Scientist: The target is adenosine 5'-phosphosulfate reductase from Actinomycetota: MPAEELLRWGYEDFGDKLCLTCSWQKQSSVLVHMVSELGLEIPVIELDTQLFFRETYETRDRLVERYGLTLESPQVITVAEQHKHEGPNLWETDPDRCCHIRKVEPLLEALGPYDAWISGIRRDQSPSRAATPKLQWSERYGVWKFHPLADWDEKRVWAYIQVNEIPYNPLHESGYRSIGCIPCTRPTEPDEEERAGRWAGSDKLECGIHTDTLSGATGSVAMSRDQVPGHGSGPGPTGRKETNG

The starting nanobody, numbered sequentially, is: EVQLVESGGGLVQPGGSLRLSCAASGRIESLKFMGWYRQAPGKGRELVAGINSGSKIKGYADSVKGRFTISRDNAKNTLYLQMNSLRPEDTAVYYCAFMSLVRIGGRLELISYWGQGTLVTVSS

In silico complex, binder last:
């Protein structure tokens, strides 16, 4: 299913129970542009770790301005408060715990009102993401996960951004192919995989928000709608039902 | 204590039908999701069908779409799986699961409840 068709289908089925996460990387630029071109109003969750590059925050502001995004920023403890309870430089000493505090826990809180979540994951990004389906059930978060760009390679992402003149994180032009928190991100060499600059010097590969493969859950799960008289299955300004199976 | 009890499994010929039931007892608060999972011998557990309590949207594995129908009876707190056009590859132990999003100690937690399973055998 093409990315645009999957986005439209998810919006029609979930209405105000659908959200989108943005990391303000190139995939975020593609997704927010697509959503805007389709005329869909989807809330955007940003996991502001308070450790992003200045360029990342500037990219967020440009995308919000251009596309009129509705942002939800879950509360995250300050870096100073984390320092108090966990010790300094937790991103070096226990990066899994750091990501849990600053990304995983806030995401679970933010996803509480939602039944479905759209991410910018692509299979091309790393070996740890190579088996990512376009649609999966997340036992960890109690939501359906949509990955509309799962089958896009990096060249397609850039071609789409260039053709549509979409704002993007300028660090991508400085050799940063994957961008996270300042202490956990470096530029990559041309022959490295896209995410090789993340958590360099550690054997950590993922922040933990997409580790739903523990149960042996398989494949894509197609969804179908219930017939609902006069309104959608949940409350919301755009709650609509779809008659396709 | 929350308990889920599956019933309706059995032996059926290919092309046959079965209806699974999952009766929930005990107090289940803040229910977010109800689903049917299956586990074939030597394989991992997979989601077969699920329904979100809030949106009432139903999801099905590709292998069962158009053949299986999930439904719920809110008054009886019971989840059903109607299985039609059964195939030998549908042979598995079927489990129901209820998932609640609850706040424990100021933190939001997703709590899963599982039944003991009911065997479905599809054989000629």
């Amino acid at each position: 299913m093409p990315a645009e068709e999957l986005l439209r289908w998810g919006y029609e089925d979930f209405g105000d129970k659908l959200c989108l996460t943005c990391s303000w990387q190139k995939q975020s630029s593609v997704l927010v542009h697509m959503v805007s071109e389709l005329g869909l109003e989807i809330p955007v969750i940003e996991l502001d770790t308070q450790l992003f590059f200045r360029e990342t925050y500037e990219t967020r502001d440009r995308l919000v301005e251009r596309y009129g995004l509705t942002l939800e920023s879950p509360q995250v403890i300050t870096v100073a408060e984390q320092h108090k309870h966990e010790g300094p430089n937790l991103w070096e000493t226990d990066p899994d715990r750091c990501c849990h505090i600053r990304k995983v826990e806030p995401l679970l809180e933010a996803l509480g009102p939602y039944d479905a979540w759209i991410s910018g994951i692509r299979r091309d990004q790393s070996p740890s993401r190579a088996a990512t389906p376009k649609l999966q059930w997340s036992e960890r978060y109690g939501v359906w996960k949509f990955h509309p760009l799962a089958d896009w390679d990096e060249k397609r992402v850039w071609a789409y951004i260039q053709v549509n003149e979409i704002p993007y994180n300028p660090l991508h032009e400085s050799g940063y192919r994957s961008i996270g928190c300042i202490p956990c991100t470096r530029p990559t060499e041309p022959d490295e995989e896209e995410r090789a600059g993340r958590w360099a010097g550690s054997d950590k590969l993922e922040c933990g928000i997409h580790t739903d493969t523990l149960s042996g859950a398989t494949g894509s799960v197609a969804m179908s709608r219930d017939q609902v008289p006069g309104h959608g299955s949940g409350p919301g300004p755009t709650g609509r039902k779809e008659t396709n199976g | 204590e929350v308990q889920l009890v599956e019933s309706g499994g059995g032996l059926v010929q290919p092309g046959g039908s079965l209806r699974l039931s999952c009766a929930a007892s005990g107090r289940i608060e803040s229910l977010k999701f109800m689903g049917w999972y299956r586990q074939a011998p030597g394989k991992g557990r997979e989601l077969v069908a699920g329904i979100n309590s809030g949106s009432k949207i139903k999801g099905y594995a590709d292998s069962v779409k158009g053949r299986f129908t999930i439904s719920r009876d809110n008054a009886k707190n019971t989840l059903y799986l109607q299985m039609n056009s059964l195939r030998p590859e549908d042979t598995a132990v079927y489990y129901c699961a209820f998932m609640s999003l609850v706040r424990i100690g100021g933190r939001l937690e997703l709590i899963s409840y599982w039944g003991q399973g009911t065997l479905v055998t599809v054989s000629s």

Colleague: Every structure and outcome here is computed, and none is confirmed by experiment.

Scientist: What is your verdict on the binder's K32->V: a help, a hindrance, or neither?

Colleague: A large predicted hindrance. In CDR1, K32 hydrogen-bonds to the backbone of target G112 and Y114 and forms a salt bridge with D115. Valine is short, uncharged and cannot donate side-chain hydrogen bonds, which may be why the variant has no reliable pose.

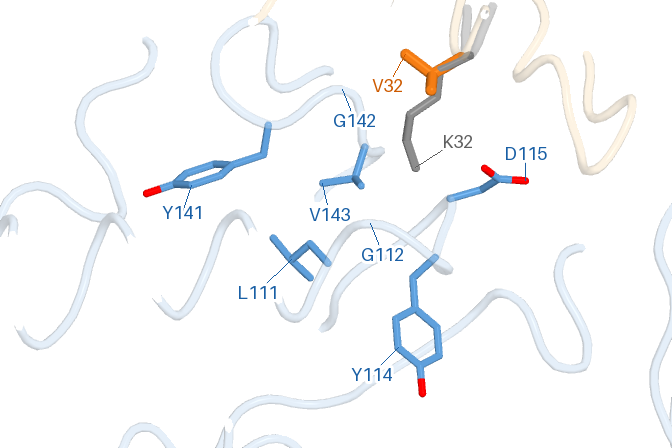
K32->V on the earlier design's pose near target G112, Y114 and D115, with the old side chain gray, the new one orange and target residues blue. These views use one predicted model apiece and draw its polar contacts as dashes; the text goes by what most predictions agree on, which may be fewer bonds.

Scientist: How does K32->H alter the interaction?

Colleague: The predicted interaction is diminished. Histidine touches target G142 and hydrogen-bonds to its backbone, but gives up lysine's three partners. The binder shifts and gains backbone bonds to target S224 and D226, yet lysine's reach and charge seem to be worth more.

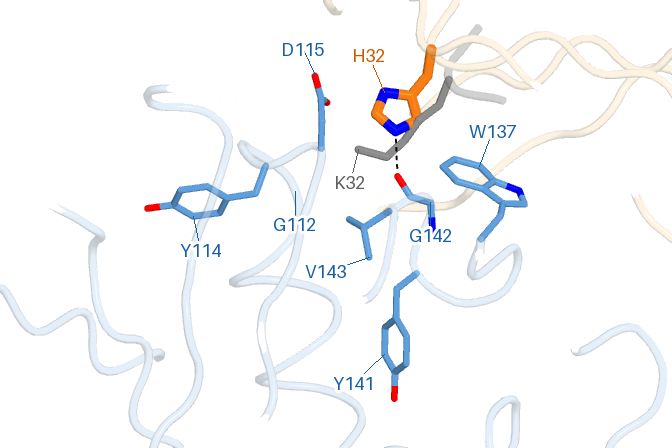
K32->H beside target G112, Y114, D115 and G142.

Scientist: After I51->V and I57->M together, does the binder hold on more or less avidly?

Colleague: Far more avidly, by prediction, making this the best design so far. Both sit in CDR2, where position 51 has no steady target contact before or after. I57 lies against target D13, F14 and M223; methionine keeps the first two and trades M223 for L135, W144 and R225. As the pose shifts, binder K32 gains a hydrogen bond to target G142, and binder L47 and S55 meet target M223 and F14, respectively. A longer, flexible side chain plausibly fills this largely hydrophobic patch better, though the round cannot separate the two replacements.

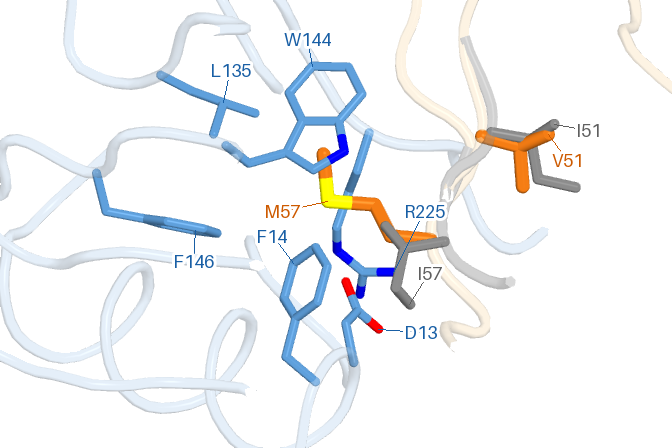
I57->M and I51->V, with the old binder laid onto the new pose, near target D13, F14, L135, W144 and R225.

Scientist: With both carried forward, how would you characterise N52->Y?

Colleague: Severely impaired binding, as modelled. N52, in CDR2, rests on target D115 and hydrogen-bonds to W144. Tyrosine bonds to D115 instead and touches F14 and W144, but the binder moves, losing the contacts just gained by K32, L47 and S55. The ring may be too bulky for this spot.

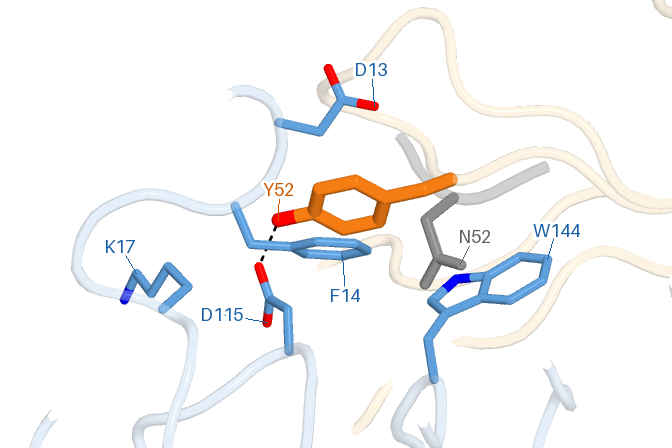
N52->Y, with the old binder laid onto the new pose, near target F14, D115 and W144.

Scientist: Does M99->L compromise binding?

Colleague: Yes, predicted binding is compromised. M99, in CDR3, lies against target W137 and E139, whereas leucine only grazes them. The pose shifts, and binder M57 also loses target L135. Both side chains are hydrophobic, so the difference probably lies in methionine's longer, unbranched shape.

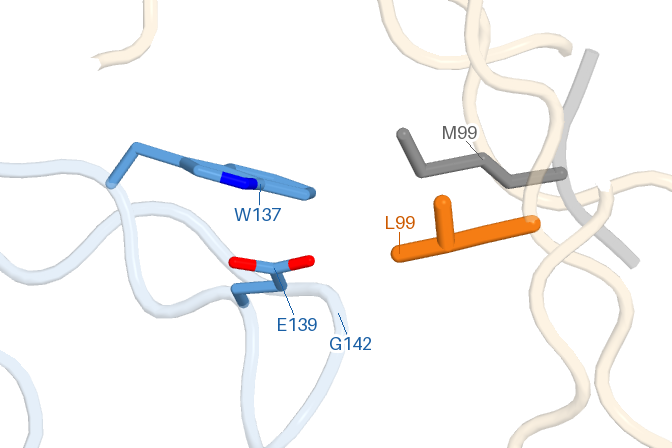
M99->L beside target W137 and E139.

Scientist: Which binds more tightly, the K56->H variant or the best design so far?

Colleague: Neither; the predictions look equivalent, so lysine stays. This CDR2 residue only brushes target E12 and D13, and histidine makes no steady contact. Binder K32 loses its bond to target G142 and binder M99 slips off target W137 without evident cost, a caution against blaming any single lost contact.

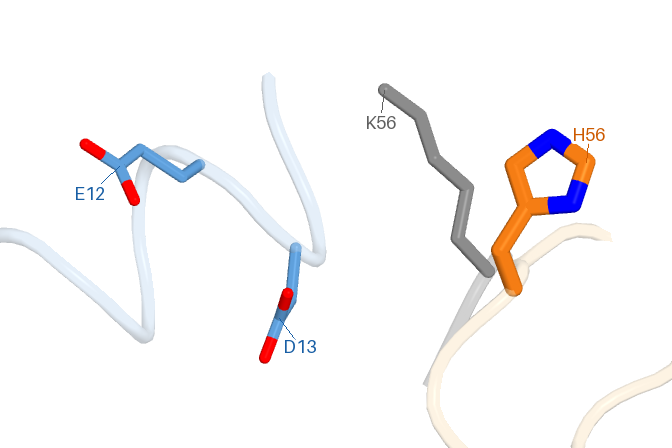
K56->H near target E12 and D13.

Scientist: Is G59->Y a help, a hindrance, or neither?

Colleague: A major hindrance in the prediction. G59, in CDR2, lightly touches target W144, M223 and S224. Tyrosine leans on W144, but the binder shifts, its K58 loses a backbone bond to target D226, and its L47 leaves target M223. Glycine's lack of a side chain may let the two backbones approach closely.

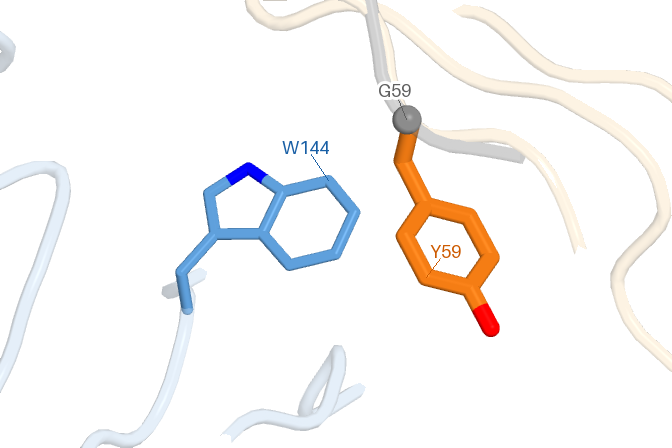
G59->Y, with the old binder laid onto the new pose, beside target W144.

Scientist: What do F33->K and G54->Y together do to the interaction?

Colleague: The modelled interaction is greatly diminished, with no dependable pose. F33, in CDR1, sits against target W137 and W144, while G54, in CDR2, just grazes D115. A charge against two tryptophans could be costly, as could a large ring in place of glycine. Either or both may be responsible.

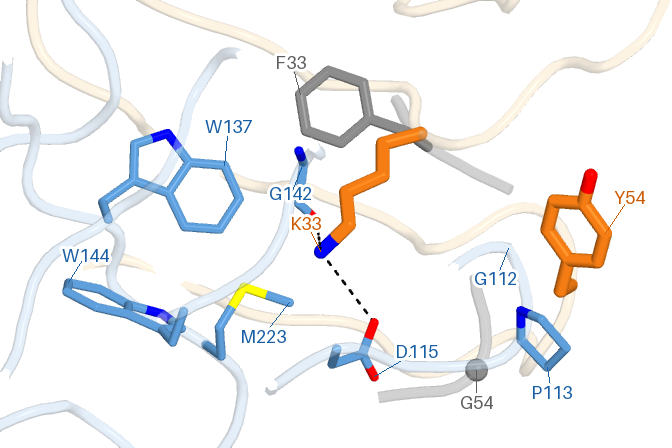
F33->K and G54->Y near target D115, W137 and W144.

Scientist: After F33->L, is binding more or less avid?

Colleague: Less avid, the prediction suggests. Leucine keeps target W137 but loses W144, and the pose shifts. Binder N52 picks up contact with that tryptophan, apparently without making up the difference. A broad aromatic ring seems better suited to spanning both.

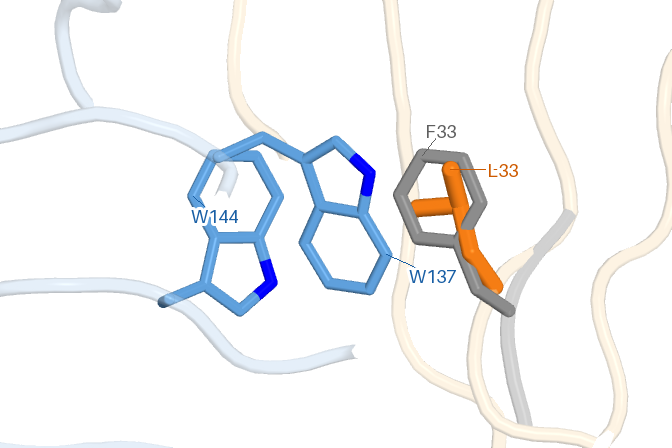
F33->L beside target W137 and W144.

Scientist: Characterise the outcome of K32->N with S55->D.

Colleague: Heavily impaired predicted binding, and no trustworthy pose. Asparagine is probably too short to reproduce K32's bonds to the backbone of target Y114 and G142. Aspartate puts a negative charge in CDR2 where S55 touches target F14, next to acidic D13. The combination removes a positive charge and adds a negative one near target acids, but the effects cannot be separated.

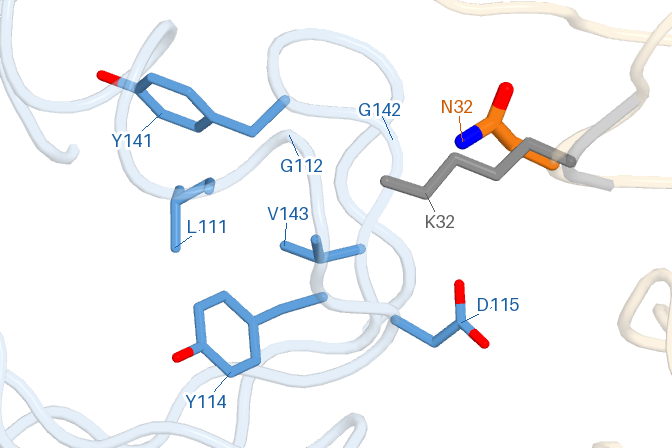
K32->N, with the variant laid onto the earlier design's pose, near target Y114, D115 and G142.

Scientist: Tell me if R103->E compromises binding.

Colleague: It does, as computed. R103, in CDR3, forms a salt bridge with E109 on a target helix. Glutamate makes no steady contact, and binder L108 loses its hold on E109 too. That fits an attractive charge pair becoming a repulsive one.

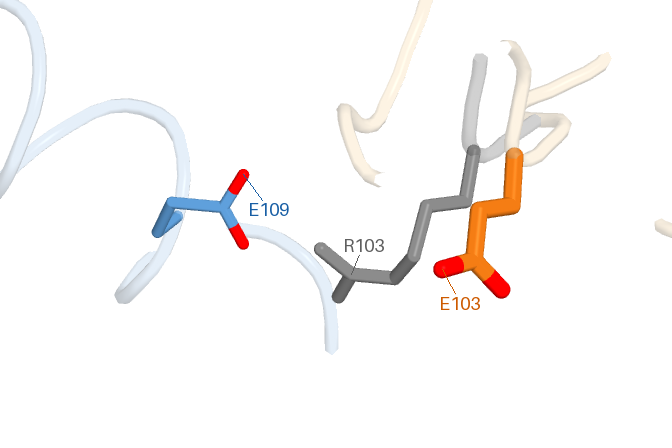
R103->E near target E109.

Scientist: Compare M57->F with the best design so far: which binds more tightly?

Colleague: The M57->F variant is predicted to, and it becomes the best design so far. Phenylalanine touches the same target residues as methionine: D13, F14, L135, W144 and R225. The pose shifts and binder K58 stops leaning on target D226, so added partners don't explain the gain. A rigid, flat ring may simply fit better among the target's aromatic side chains.

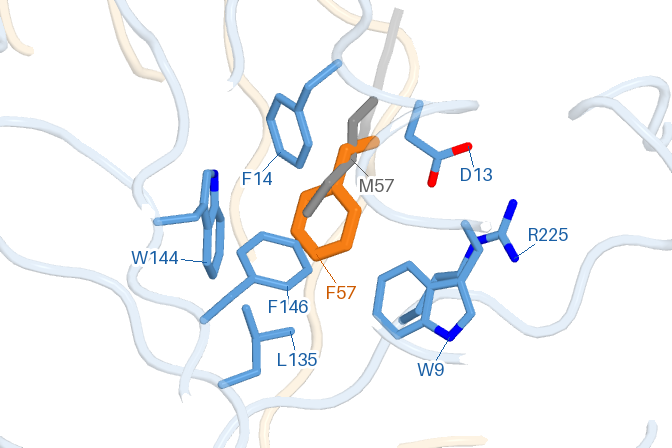
M57->F among target D13, F14, L135, W144 and R225.

Scientist: Building on F57, what is your verdict on N52->T with G54->A?

Colleague: Neither help nor hindrance in the prediction, so neither is kept. Threonine exchanges asparagine's hydrogen bond to target W144 for one to D115 and also touches W137. Alanine only skims target K17 and D115. Binder K32 gains a salt bridge with D115 but loses some contact with target G142, so the trades may cancel.

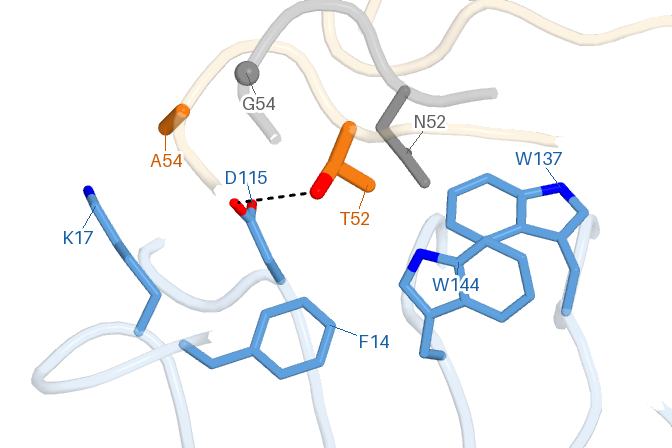
N52->T and G54->A near target K17, D115, W137 and W144.

Scientist: How does N52->T alone affect the interaction?

Colleague: It leaves the predicted interaction about the same, and N52 stays. Threonine makes the same exchanges, and the backbone of binder G54 now bonds to target D115. Given the tyrosine result, position 52 appears to need a compact polar residue more than a particular hydrogen bond. Alanine at 54 evidently makes little difference.

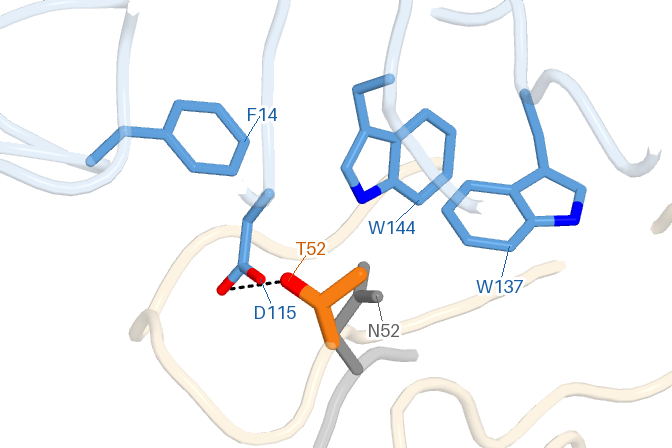
N52->T beside target D115, W137 and W144.

Scientist: After F57->A, does the binder bind more or less avidly?

Colleague: Less avidly, according to the model. Alanine retains target D13 and F14 but loses L135, W144 and R225. The pose shifts, and binder framework residues Q3, V5 and S7 meet the target's glycine-rich tail without making up the loss. This supports the idea that position 57 needs enough bulk to fill its patch.

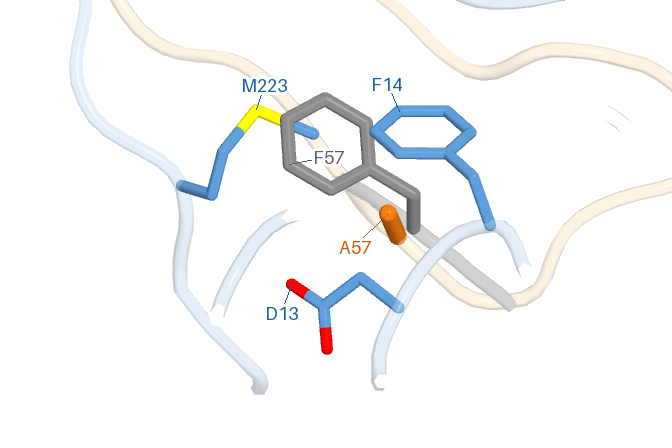
F57->A, with the old binder laid onto the new pose, near target D13, F14 and M223.

Scientist: How would you characterise S55->T with L110->V?

Colleague: Essentially unchanged predicted binding, so the pair is not adopted. Threonine keeps serine's contact with target F14. In CDR3, L110 touches target E139 and G142, whereas valine touches Y141 instead. These modest changes seem tolerated, at least together.

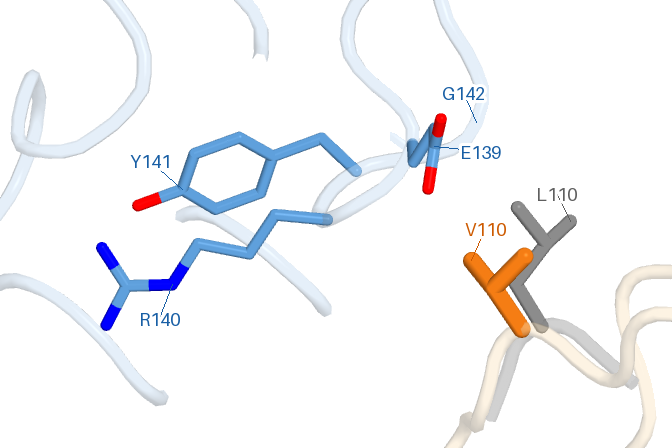
L110->V beside target E139, Y141 and G142.

Scientist: Do G54->A and K56->N compromise binding?

Colleague: No, predicted binding is intact, though no better, and neither is kept. Alanine again grazes target K17 and D115, and asparagine, like lysine, has only slight contact with target D13. As with histidine, losing the charge at 56 seems harmless, presumably because it sits at the edge of the interface.

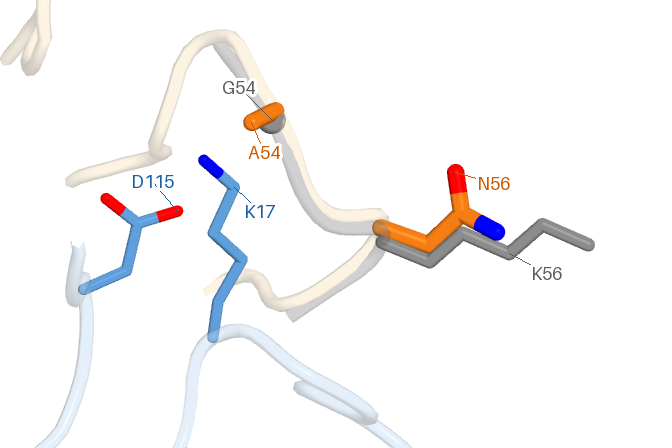
K56->N and G54->A near target K17 and D115.

Scientist: Which design is best overall?

Colleague: The one from the M57->F round, which differs from the start by I51->V and I57->F. Its predicted binding is far better than the start's, and its modelled interface is confident. Its sequence is: EVQLVESGGGLVQPGGSLRLSCAASGRIESLKFMGWYRQAPGKGRELVAGVNSGSKFKGYADSVKGRFTISRDNAKNTLYLQMNSLRPEDTAVYYCAFMSLVRIGGRLELISYWGQGTLVTVSS

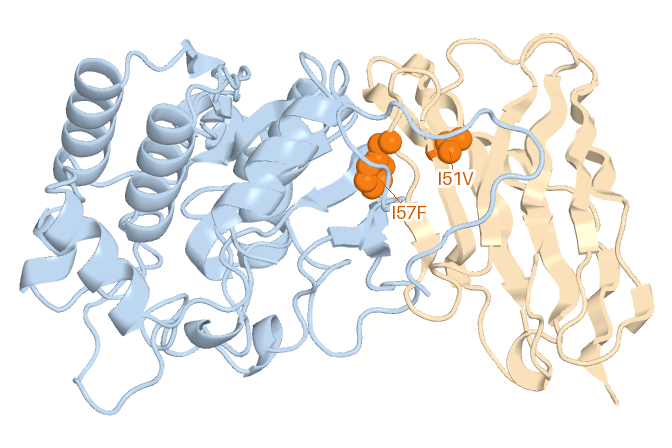
The whole final complex, with the target pale blue, the binder pale orange and side chains that differ from the start as orange spheres.

Scientist: What does this target want from a binder?

Colleague: The predictions favor hydrophobic coverage of its aromatic surface, flanked by matching charges. Binder position 57 does best with phenylalanine, against target F14, L135 and W144. Position 33 prefers an aromatic ring across W137 and W144, and 99 prefers methionine to leucine against W137 and E139. Long, positive side chains suit the flanks: binder K32 by target D115 and the nearby backbone, and binder R103 opposite target E109.

Binder K58 and Y60 also make backbone bonds to target D226 and S224, and framework Y37 and L47 add contacts, though none of these four is varied. Position 52 accepts a compact polar residue, while 54, 55, 56 and 110 tolerate the modest changes tried, some only in pairs. The predictions argue against tyrosine at 52 or 59, smaller side chains at 32, 33 or 57, and a negative charge at 103.